# Designing a minibinder against the methyltransferase RsmG

An arginine on one of the target's helices stood at the middle of this site, within reach of two binder helices and flanked by a mixture of charged and hydrophobic side chains. The target was 16S rRNA (guanine(527)-N(7))-methyltransferase RsmG from Alphaproteobacteria, and the binder was a helical protein of 93 residues.

Target sequence: MNQDRPLSPEDCAALLDVSRETLARLEQWVELLAMWQQRINLVSATTLRDPWRRHVLDGGQLLRHAPAAAIWADLGTGPGVPGMILAIMGVPQVHLVESDQRKVAFLRESARVTATKVTIHARRIEQADMPPADVVTARALAPLDKLLGLAKPHMGPATVGLFPKGEGLPAELTEAARHWHMKPDVLPSLSDPRGNILRVCEVARVDGRRVQERS

Starting binder: MSREERRALRLARRYLAGLDELWDIQEENNPPEYERIARGSEEAFERLVSDQLQSLETFFFVFGIDERTQERVKRREVRRLRRRARRLRRRRR

A model of the two together, with the target as the first chain:
Amino acid sequence: MNQDRPLSPEDCAALLDVSRETLARLEQWVELLAMWQQRINLVSATTLRDPWRRHVLDGGQLLRHAPAAAIWADLGTGPGVPGMILAIMGVPQVHLVESDQRKVAFLRESARVTATKVTIHARRIEQADMPPADVVTARALAPLDKLLGLAKPHMGPATVGLFPKGEGLPAELTEAARHWHMKPDVLPSLSDPRGNILRVCEVARVDGRRVQERS
Amino acid sequence: MSREERRALRLARRYLAGLDELWDIQEENNPPEYERIARGSEEAFERLVSDQLQSLETFFFVFGIDERTQERVKRREVRRLRRRARRLRRRRR
Repeated sequence: MNQDRPLSPEDCAALLDVSRETLARLEQWVELLAMWQQRINLVSATTLRDPWRRHVLDGGQLLRHAPAAAIWADLGTGPGVPGMILAIMGVPQVHLVESDQRKVAFLRESARVTATKVTIHARRIEQADMPPADVVTARALAPLDKLLGLAKPHMGPATVGLFPKGEGLPAELTEAARHWHMKPDVLPSLSDPRGNILRVCEVARVDGRRVQERS
Repeated sequence: MSREERRALRLARRYLAGLDELWDIQEENNPPEYERIARGSEEAFERLVSDQLQSLETFFFVFGIDERTQERVKRREVRRLRRRARRLRRRRR
């Protein structure tokens, strides 16, 4: 059940340390989300009872963990969380990957309404042709093992993965470690006291070079 | 001509202006996809046109734009997209 006290726009802005101009643009996004949700299913309806916590804060909090990163890729961005939120907050180059055409239409209108520059890839993640990013992120896309498989082709050697995760992260890390080398750092979430943000560097699939049959 | 049609065209023009801006940004930030169009790939061009038209249809659905108005605006959007694609093919950079 939702909290008895939804997060106010002003409290969210304070937590995210954004200007009044940025807050106004985030308000435009929240209003647009609520309007479009009446006709198309963009989010779980219960999250709209507390949209500043469940979407704006949940996405925007990632910026503090990569403040110098200029290029972000948001895989399966949905209605634009975290990617559109981060772009509104001033990230210079954000790539949004989303294959659902109804969600893509919302992203395009969001960019116009909020006067925000984003690059939208209306394709499946596996088919997106993107430049190397400083950060790859995704919310609620897949368990970590599968998520890293989707993310790795878009990660260069210096790319950081930054993933909001729920209470199941410890088990997901254990499973992913069977197939992936990584340097994980588990950070607390501002939007969910039971949630986490996983920051990973140096992601590589467990070495397959041992399958060389020359001898 | 009707008041409803004029309203629908104003809404569509607003949305189409946003698509034009996104096109410019995507050219700047996603050259491999747009390079295929510049090299004359009909498949890449038709996919872009299809993606943009599907977004416009969803926008019309959200705002309750009637199907006849949708058809007229969609034909104009296809012409705009083709003009942009032709400019990409003619660039020598």

Nothing here was measured: the structures were predicted, and every effect reflects a computed assessment of the interface. Each variant was made from, and compared with, the best design so far, called the parent. All substitutions were in the binder.

## 1. Leu19Met

Leu19, in the binder's first helix, lay against that central arginine, the target's Arg108. With methionine in its place, the modelled interface was essentially unchanged, and the parent was retained. Met19 touched the same arginine, suggesting that either nonpolar side chain could cover its hydrocarbon stem.

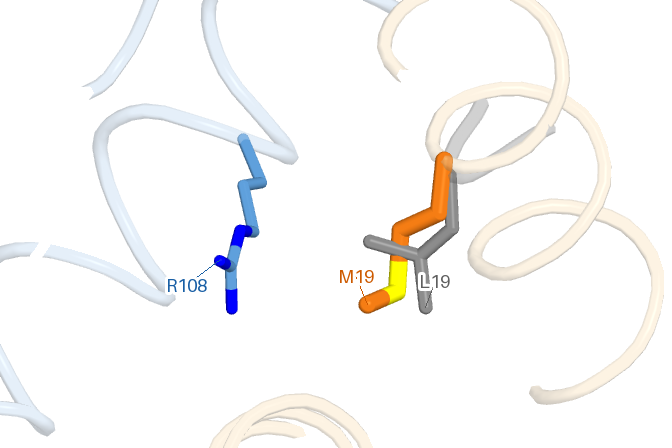
Leu19Met beside Arg108, with the old side chain in gray, the new one in orange and target residues in blue. In every panel, a dashed line is a polar contact in that particular model; the text follows the consensus of the predictions, so the two can differ.

## 2. Arg14Phe

Arg14, also in the first helix, formed a salt bridge with the target's Glu109 and rested on its Arg112, despite their like charges. The modelled interface deteriorated sharply, and the binder could no longer be placed with confidence. Phenylalanine cannot pair with a carboxylate, so the missing salt bridge was a plausible cause.

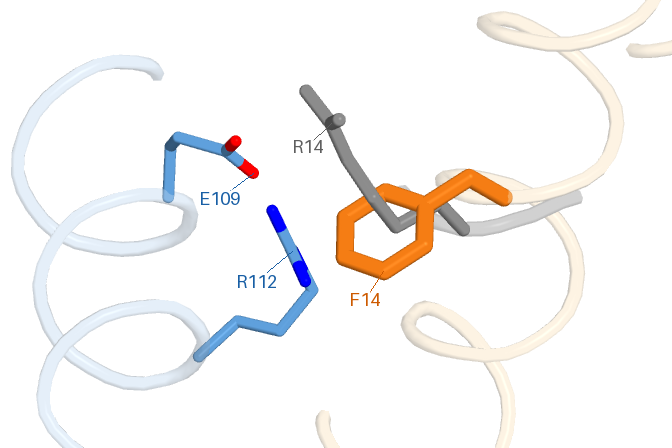
Arg14Phe overlaid on the parent's pose, near the target's Glu109 and Arg112.

## 3. Leu19Trp + Leu22Lys + Arg47Gln + Gln52Tyr

Both leucines contacted the target's Arg108, and Leu22 also reached its Ile120. In the third helix, Arg47 lay against the target's Arg123, while Gln52 only grazed Arg108. Together, the substitutions caused a large deterioration in the modelled interface and left the pose uncertain. Lysine may have been repelled by Arg108, or tryptophan may have crowded it, but neither effect was isolated.

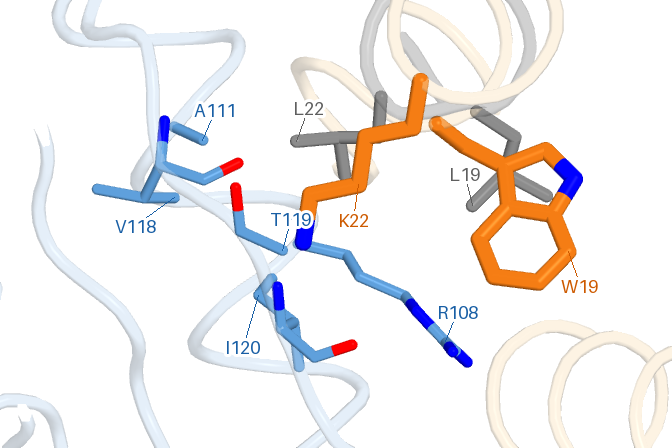
Leu22Lys and Leu19Trp on the parent's pose, with the target's Arg108 and Ile120.

## 4. Leu19Ile + Leu22His + Glu33Asp + Phe59Trp

This variant altered the same leucines beside the target's Arg108, along with Glu33 in the second helix, which paired with the target's Arg123. Phe59, in the third helix, sat against the target's Trp36 and Glu109. The modelled interface deteriorated severely, with no dependable placement of the binder. A more polar residue at 22, a shorter acid at 33 and a larger ring at 59 were all possible contributors.

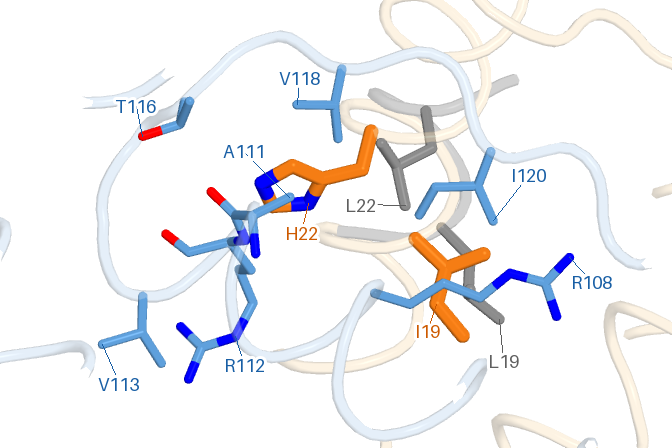
Leu22His and Leu19Ile on the parent's pose, near the target's Arg108, Val118 and Ile120.

## 5. Glu33Asp

Here the only change was to Glu33, the salt-bridge partner of the target's Arg123. It was enough to make the modelled interface deteriorate greatly and the pose become unreliable. Aspartate keeps the charge but is one methylene shorter and less favorable in a helix, so reach or local structure probably mattered. This substitution could by itself have accounted for the previous result.

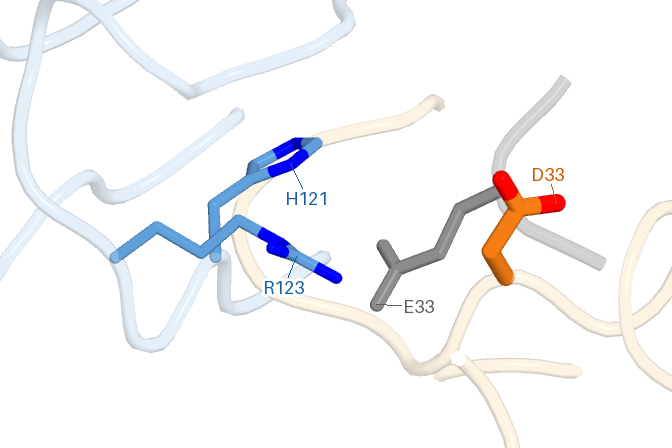
Glu33Asp on the parent's pose, beside the target's His121 and Arg123.

## 6. Arg14Tyr + Pro32Arg + Asp51Glu + Phe59Leu

On the target, Arg14 paired with Glu109, Pro32 touched Asp129, Asp51 made a backbone-mediated hydrogen bond with Arg108, and Phe59 met Trp36 and Glu109. A steep deterioration of the modelled interface followed, and no convincing pose emerged. An aromatic ring had again displaced the charge at position 14, in keeping with variant 2, although the other substitutions may have added to the damage.

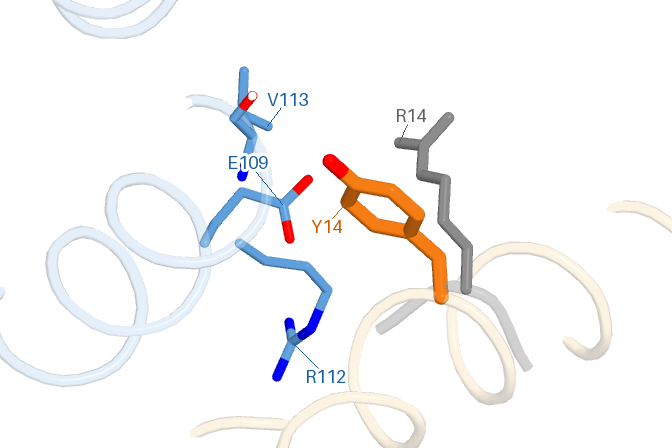
Arg14Tyr with the target's Glu109, Arg112 and Val113.

## 7. Tyr15Met + Leu22Phe + Glu33Lys + Asp51Glu

Tyr15, in the first helix, leaned on the target's Glu109. Leu22 and Asp51 both contacted the target's Arg108, and Glu33 paired with its Arg123. The modelled interface deteriorated heavily, leaving the binder's position unresolved. Reversing the charge opposite Arg123 was a natural suspect, since even aspartate had not been tolerated there.

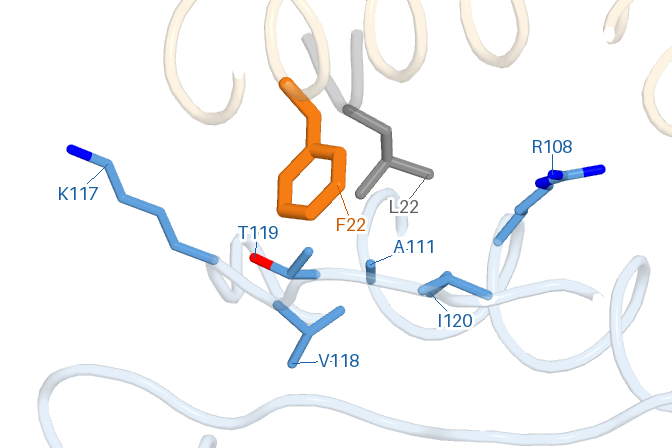
Leu22Phe on the parent's pose, among the target's Arg108, Val118 and Ile120.

## 8. Leu19Tyr + Arg47Val + Asp51Gln + Val62Trp

Leu19 and Asp51 adjoined the target's Arg108, and Arg47 its Arg123. Val62, late in the third helix, rested on the target's Trp36 and made a backbone hydrogen bond with its Arg39. This combination brought a major deterioration of the modelled interface, without a trustworthy pose. Tryptophan may have been too large for the space valine occupied, though the four effects could not be separated.

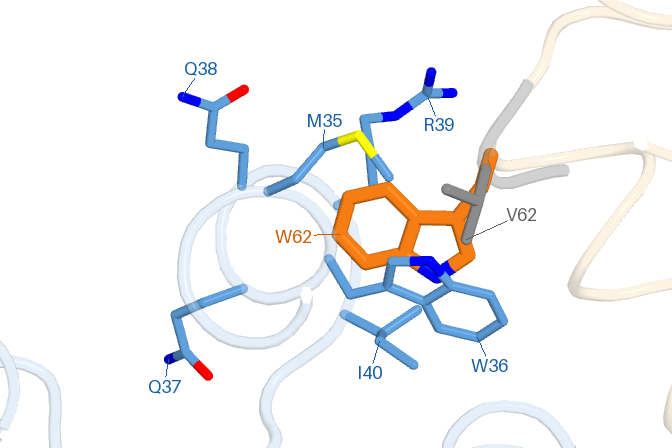
Val62Trp on the parent's pose, near the target's Trp36, Arg39 and Ile40.

## 9. Pro32Phe + Glu33Met + Val62His + Phe63Met

Pro32 and Glu33 met the target's Asp129 and Arg123, respectively. At the other end of the site, Val62 contacted the target's Trp36 and Arg39, and Phe63 its Met35. The modelled interface deteriorated drastically, and the docking was uncertain. Methionine could not sustain the salt bridge at 33, while histidine put a polar ring into a hydrophobic contact; either might have been responsible.

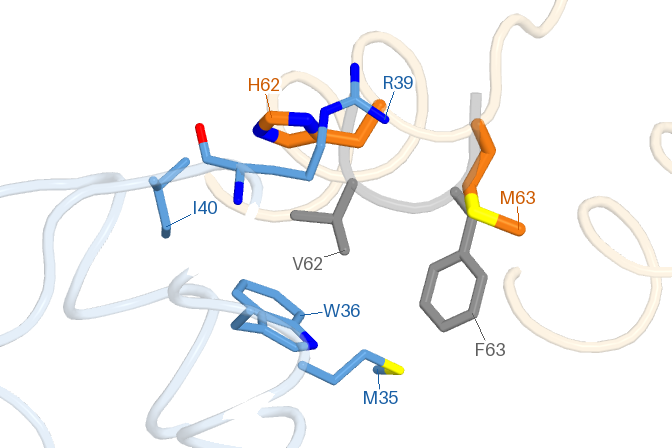
Val62His and Phe63Met on the parent's pose, with the target's Met35, Trp36 and Arg39.

## 10. Gly64Asp

Gly64, in the loop after the third helix, made only glancing contact with the target's Arg39. Aspartate improved the modelled interface, and this variant became the parent.

Asp64 itself still hardly touched Arg39. Elsewhere, the binder's Asp51 exchanged its backbone hydrogen bond for a salt bridge with the target's Arg108, Phe63 gained contact with the target's Trp36, and Leu22 lost contact with its Ile120. Attraction toward Arg39 or a less flexible loop may have helped, but the direct contact explained little.

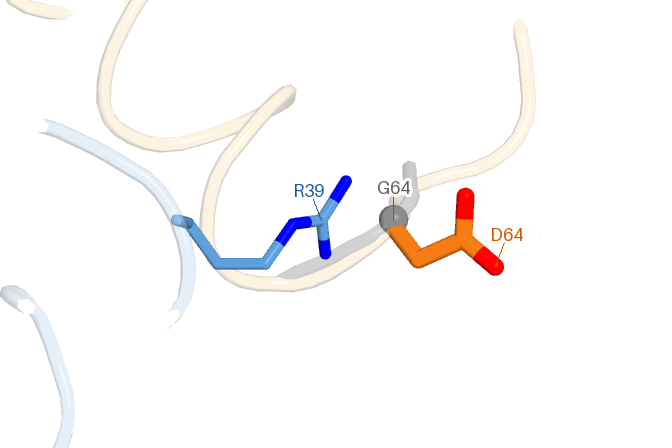
Gly64Asp beside the target's Arg39.

## 11. Ile25Leu + Glu33Gln + Ser55Met + Phe61Ser

Ile25, in the first helix, touched the target's Lys117, and Glu33 paired with its Arg123. In the third helix, Ser55 sat on the target's Ala105 and hydrogen-bonded to its Arg108, while Phe61 covered its Arg39 and Ile40. The modelled interface deteriorated by a wide margin, and no pose was well supported. The substitutions removed a charge, a hydroxyl and an aromatic ring at once, so several causes were possible.

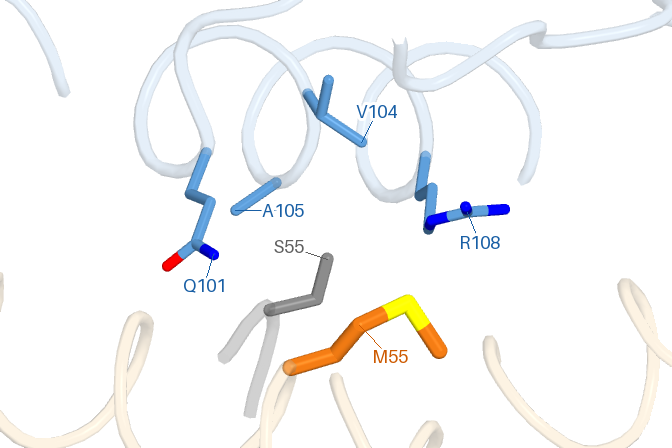
Ser55Met with the target's Gln101, Ala105 and Arg108.

## 12. Asn30Asp

Asn30, in the loop between the first two helices, lay against the target's His121. The modelled interface deteriorated, though less than in the preceding variant. Asp30 kept the histidine contact, and the binder's Arg14 gained packing against the target's Arg112, so the contacts offered no clear explanation. Repulsion from the target's nearby Asp129 was one possibility.

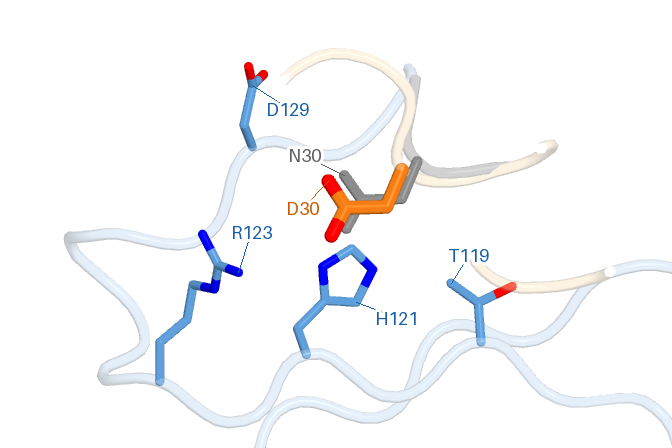
Asn30Asp near the target's His121, Arg123 and Asp129.

## 13. Gln52Asn + Ser55Tyr + Val62Trp + Phe63Val

Gln52 brushed the target's Arg108, to which Ser55 hydrogen-bonded while resting on the target's Ala105. Val62 and Phe63 together covered the target's Met35, Trp36 and Arg39. The result was a pronounced deterioration of the modelled interface, with the binder's placement in doubt. Large rings at 55 and 62 may have held the third helix away from the target, and valine at 63 offered less hydrophobic surface.

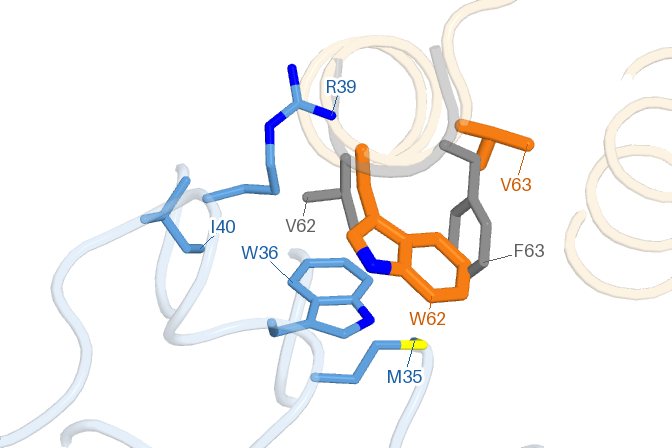
Val62Trp and Phe63Val on the parent's pose, beside the target's Met35, Trp36 and Arg39.

## 14. Phe63Tyr

Phe63 ended the third helix against the target's Met35 and Trp36. Adding a hydroxyl left the modelled interface about level, so the substitution was not carried forward. Tyr63 preserved the packing and formed hydrogen bonds with the target's Trp36 and Glu109. These may merely have repaid the cost of taking polar groups out of water.

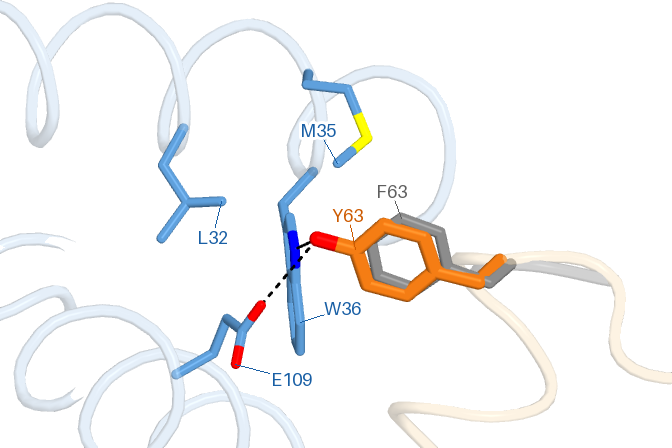
Phe63Tyr with the target's Met35, Trp36 and Glu109.

## 15. Val49Ile

Val49 lay in the third helix and had no consistent contact with the target. The modelled interface neither improved nor deteriorated appreciably, and the parent stayed. Ile49 likewise remained clear of the target, which probably explained the tolerance. A hydrogen bond appeared between the binder's Tyr15 and the backbone of the target's Ala105, without evident benefit.

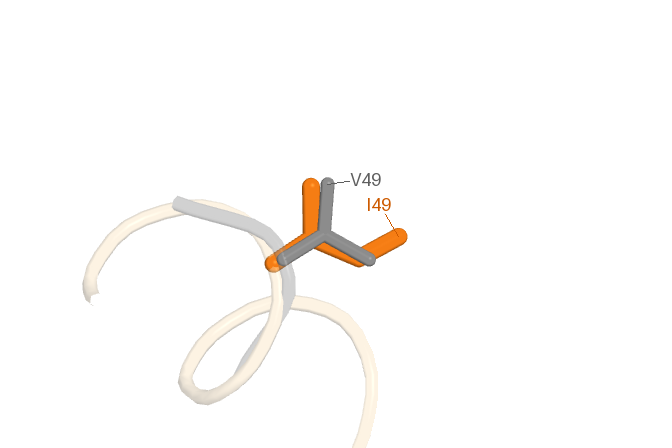
Val49Ile, with no target residue close enough to be drawn.

## 16. Tyr15Phe + Leu22Glu + Gln52Phe + Thr58Ile

Tyr15 contacted the target's Glu109, while Leu22 lay on its Arg108 and Gln52 skimmed that arginine. Thr58, in the third helix, touched the target's Arg102 and Ala105. The modelled interface improved, and all four substitutions passed into the new parent.

Phe15 and Phe52 now both lay against Arg108, and Glu22 added a salt bridge to it while keeping the packing. Ile58 extended its contacts to the target's Gln101. The binder's Arg14 gained a backbone hydrogen bond with the target's Arg112, although Gln26 and Asn29 lost some packing on the target's strands. Aromatic rings and carboxylates both complement arginine, so enclosing Arg108 was a likely benefit, but no substitution could be credited individually.

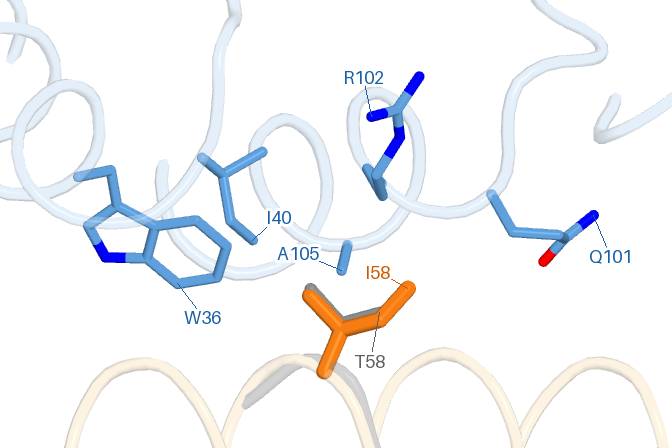
Thr58Ile with the target's Gln101, Arg102 and Ala105.

## 17. Phe15Asn + Asp51Glu + Ser55Ile + Val62Leu

Phe15, Asp51 and Ser55 engaged the target's Arg108 through packing, a salt bridge and a hydrogen bond, respectively. Val62 contacted the target's Trp36, Arg39 and Ile40. The modelled interface deteriorated strongly, and the binder shifted.

Asn15 hydrogen-bonded to Arg108, but Glu51 and Ile55 lost their links to it and lay against the target's Gln101. Leu62 moved toward the target's Met35. The binder's Glu22 also lost its salt bridge, and its Arg7 and Arg14 approached the like charge of the target's Arg112. Disruption of the arrangement around Arg108 probably contributed.

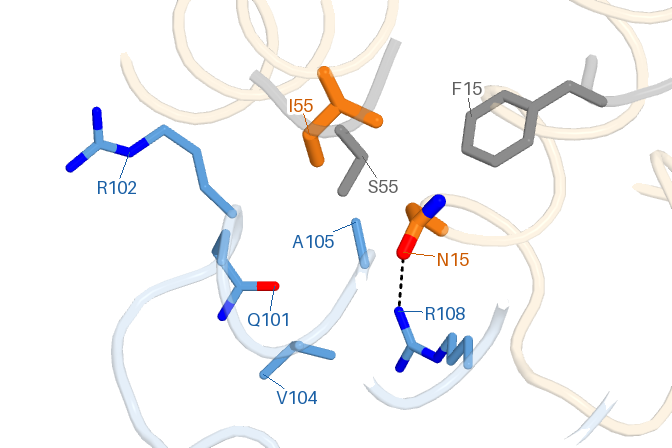
Phe15Asn and Ser55Ile near the target's Gln101, Ala105 and Arg108, with the parent laid onto the variant's pose.

## 18. Asp51Ser + Ser55Ala + Ile58Val + Asp64Gly

In this parent, Asp51 and Asp64 formed salt bridges with the target's Arg108 and Arg39, respectively. Ser55 hydrogen-bonded to Arg108, and Ile58 covered the target's Gln101, Arg102 and Ala105. With all four made smaller, the modelled interface deteriorated substantially.

Ser51 hydrogen-bonded to Arg108 and Ala55 packed against it, while Val58 traded Gln101 for the target's Ile40. Gly64 had no lasting contact. The lost charge pairs were a likely cause, consistent with the earlier gain from Gly64Asp.

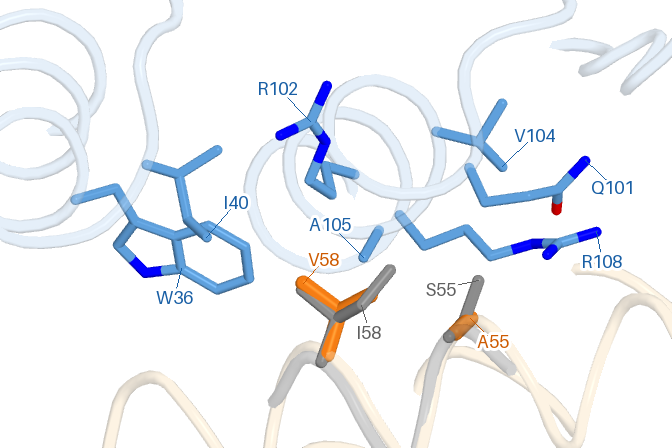
Ile58Val and Ser55Ala near the target's Ile40, Ala105 and Arg108.

## The best design and what the target favored

Variant 16 was the best overall, carrying Tyr15Phe + Leu22Glu + Gln52Phe + Thr58Ile + Gly64Asp. Its modelled interface was greatly improved over the start and was predicted with confidence.

Final binder: MSREERRALRLARRFLAGLDEEWDIQEENNPPEYERIARGSEEAFERLVSDFLQSLEIFFFVFDIDERTQERVKRREVRRLRRRARRLRRRRR

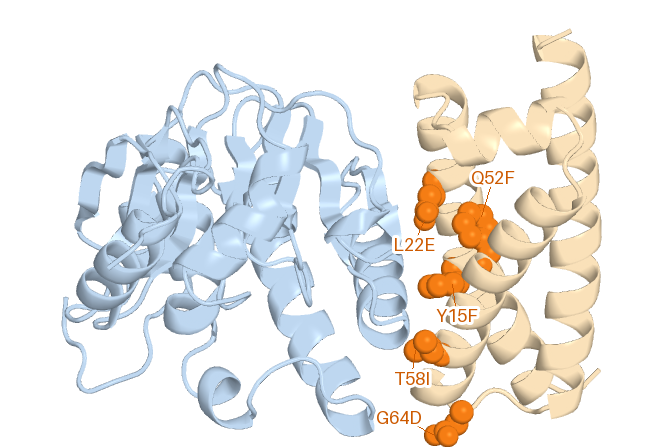
The final complex, with the target in pale blue, the binder in pale orange and side chains that differ from the start as orange spheres.

The predictions favored surrounding the target's Arg108 with aromatic rings at binder positions 15 and 52, acids at 22 and 51, and a small hydrogen-bonding serine at 55. Alongside, Ile58 covered the target's Ala105. These preferences came from combined substitutions, so they were evidence for the arrangement as a whole.

At the target's Met35, Trp36, Arg39 and Ile40, the favored design offered Phe59, Phe61, a compact Val62 and an aromatic residue at 63, followed by aspartate at 64. At the target's strands, the binder's Gln26 and Asn29 supplied hydrogen bonds. Single substitutions also supported keeping Arg14 and Glu33, although their starting salt bridges were not evident in the final model.

The predictions argued against an aromatic ring at 14, a shortened acid at 33 and an added acid at 30. Less conclusively, they disfavored bulkier side chains at 55 and 62 and any replacement tried for Asp51. Conservative changes at 19, 49 and 63 were tolerated but brought no predicted gain.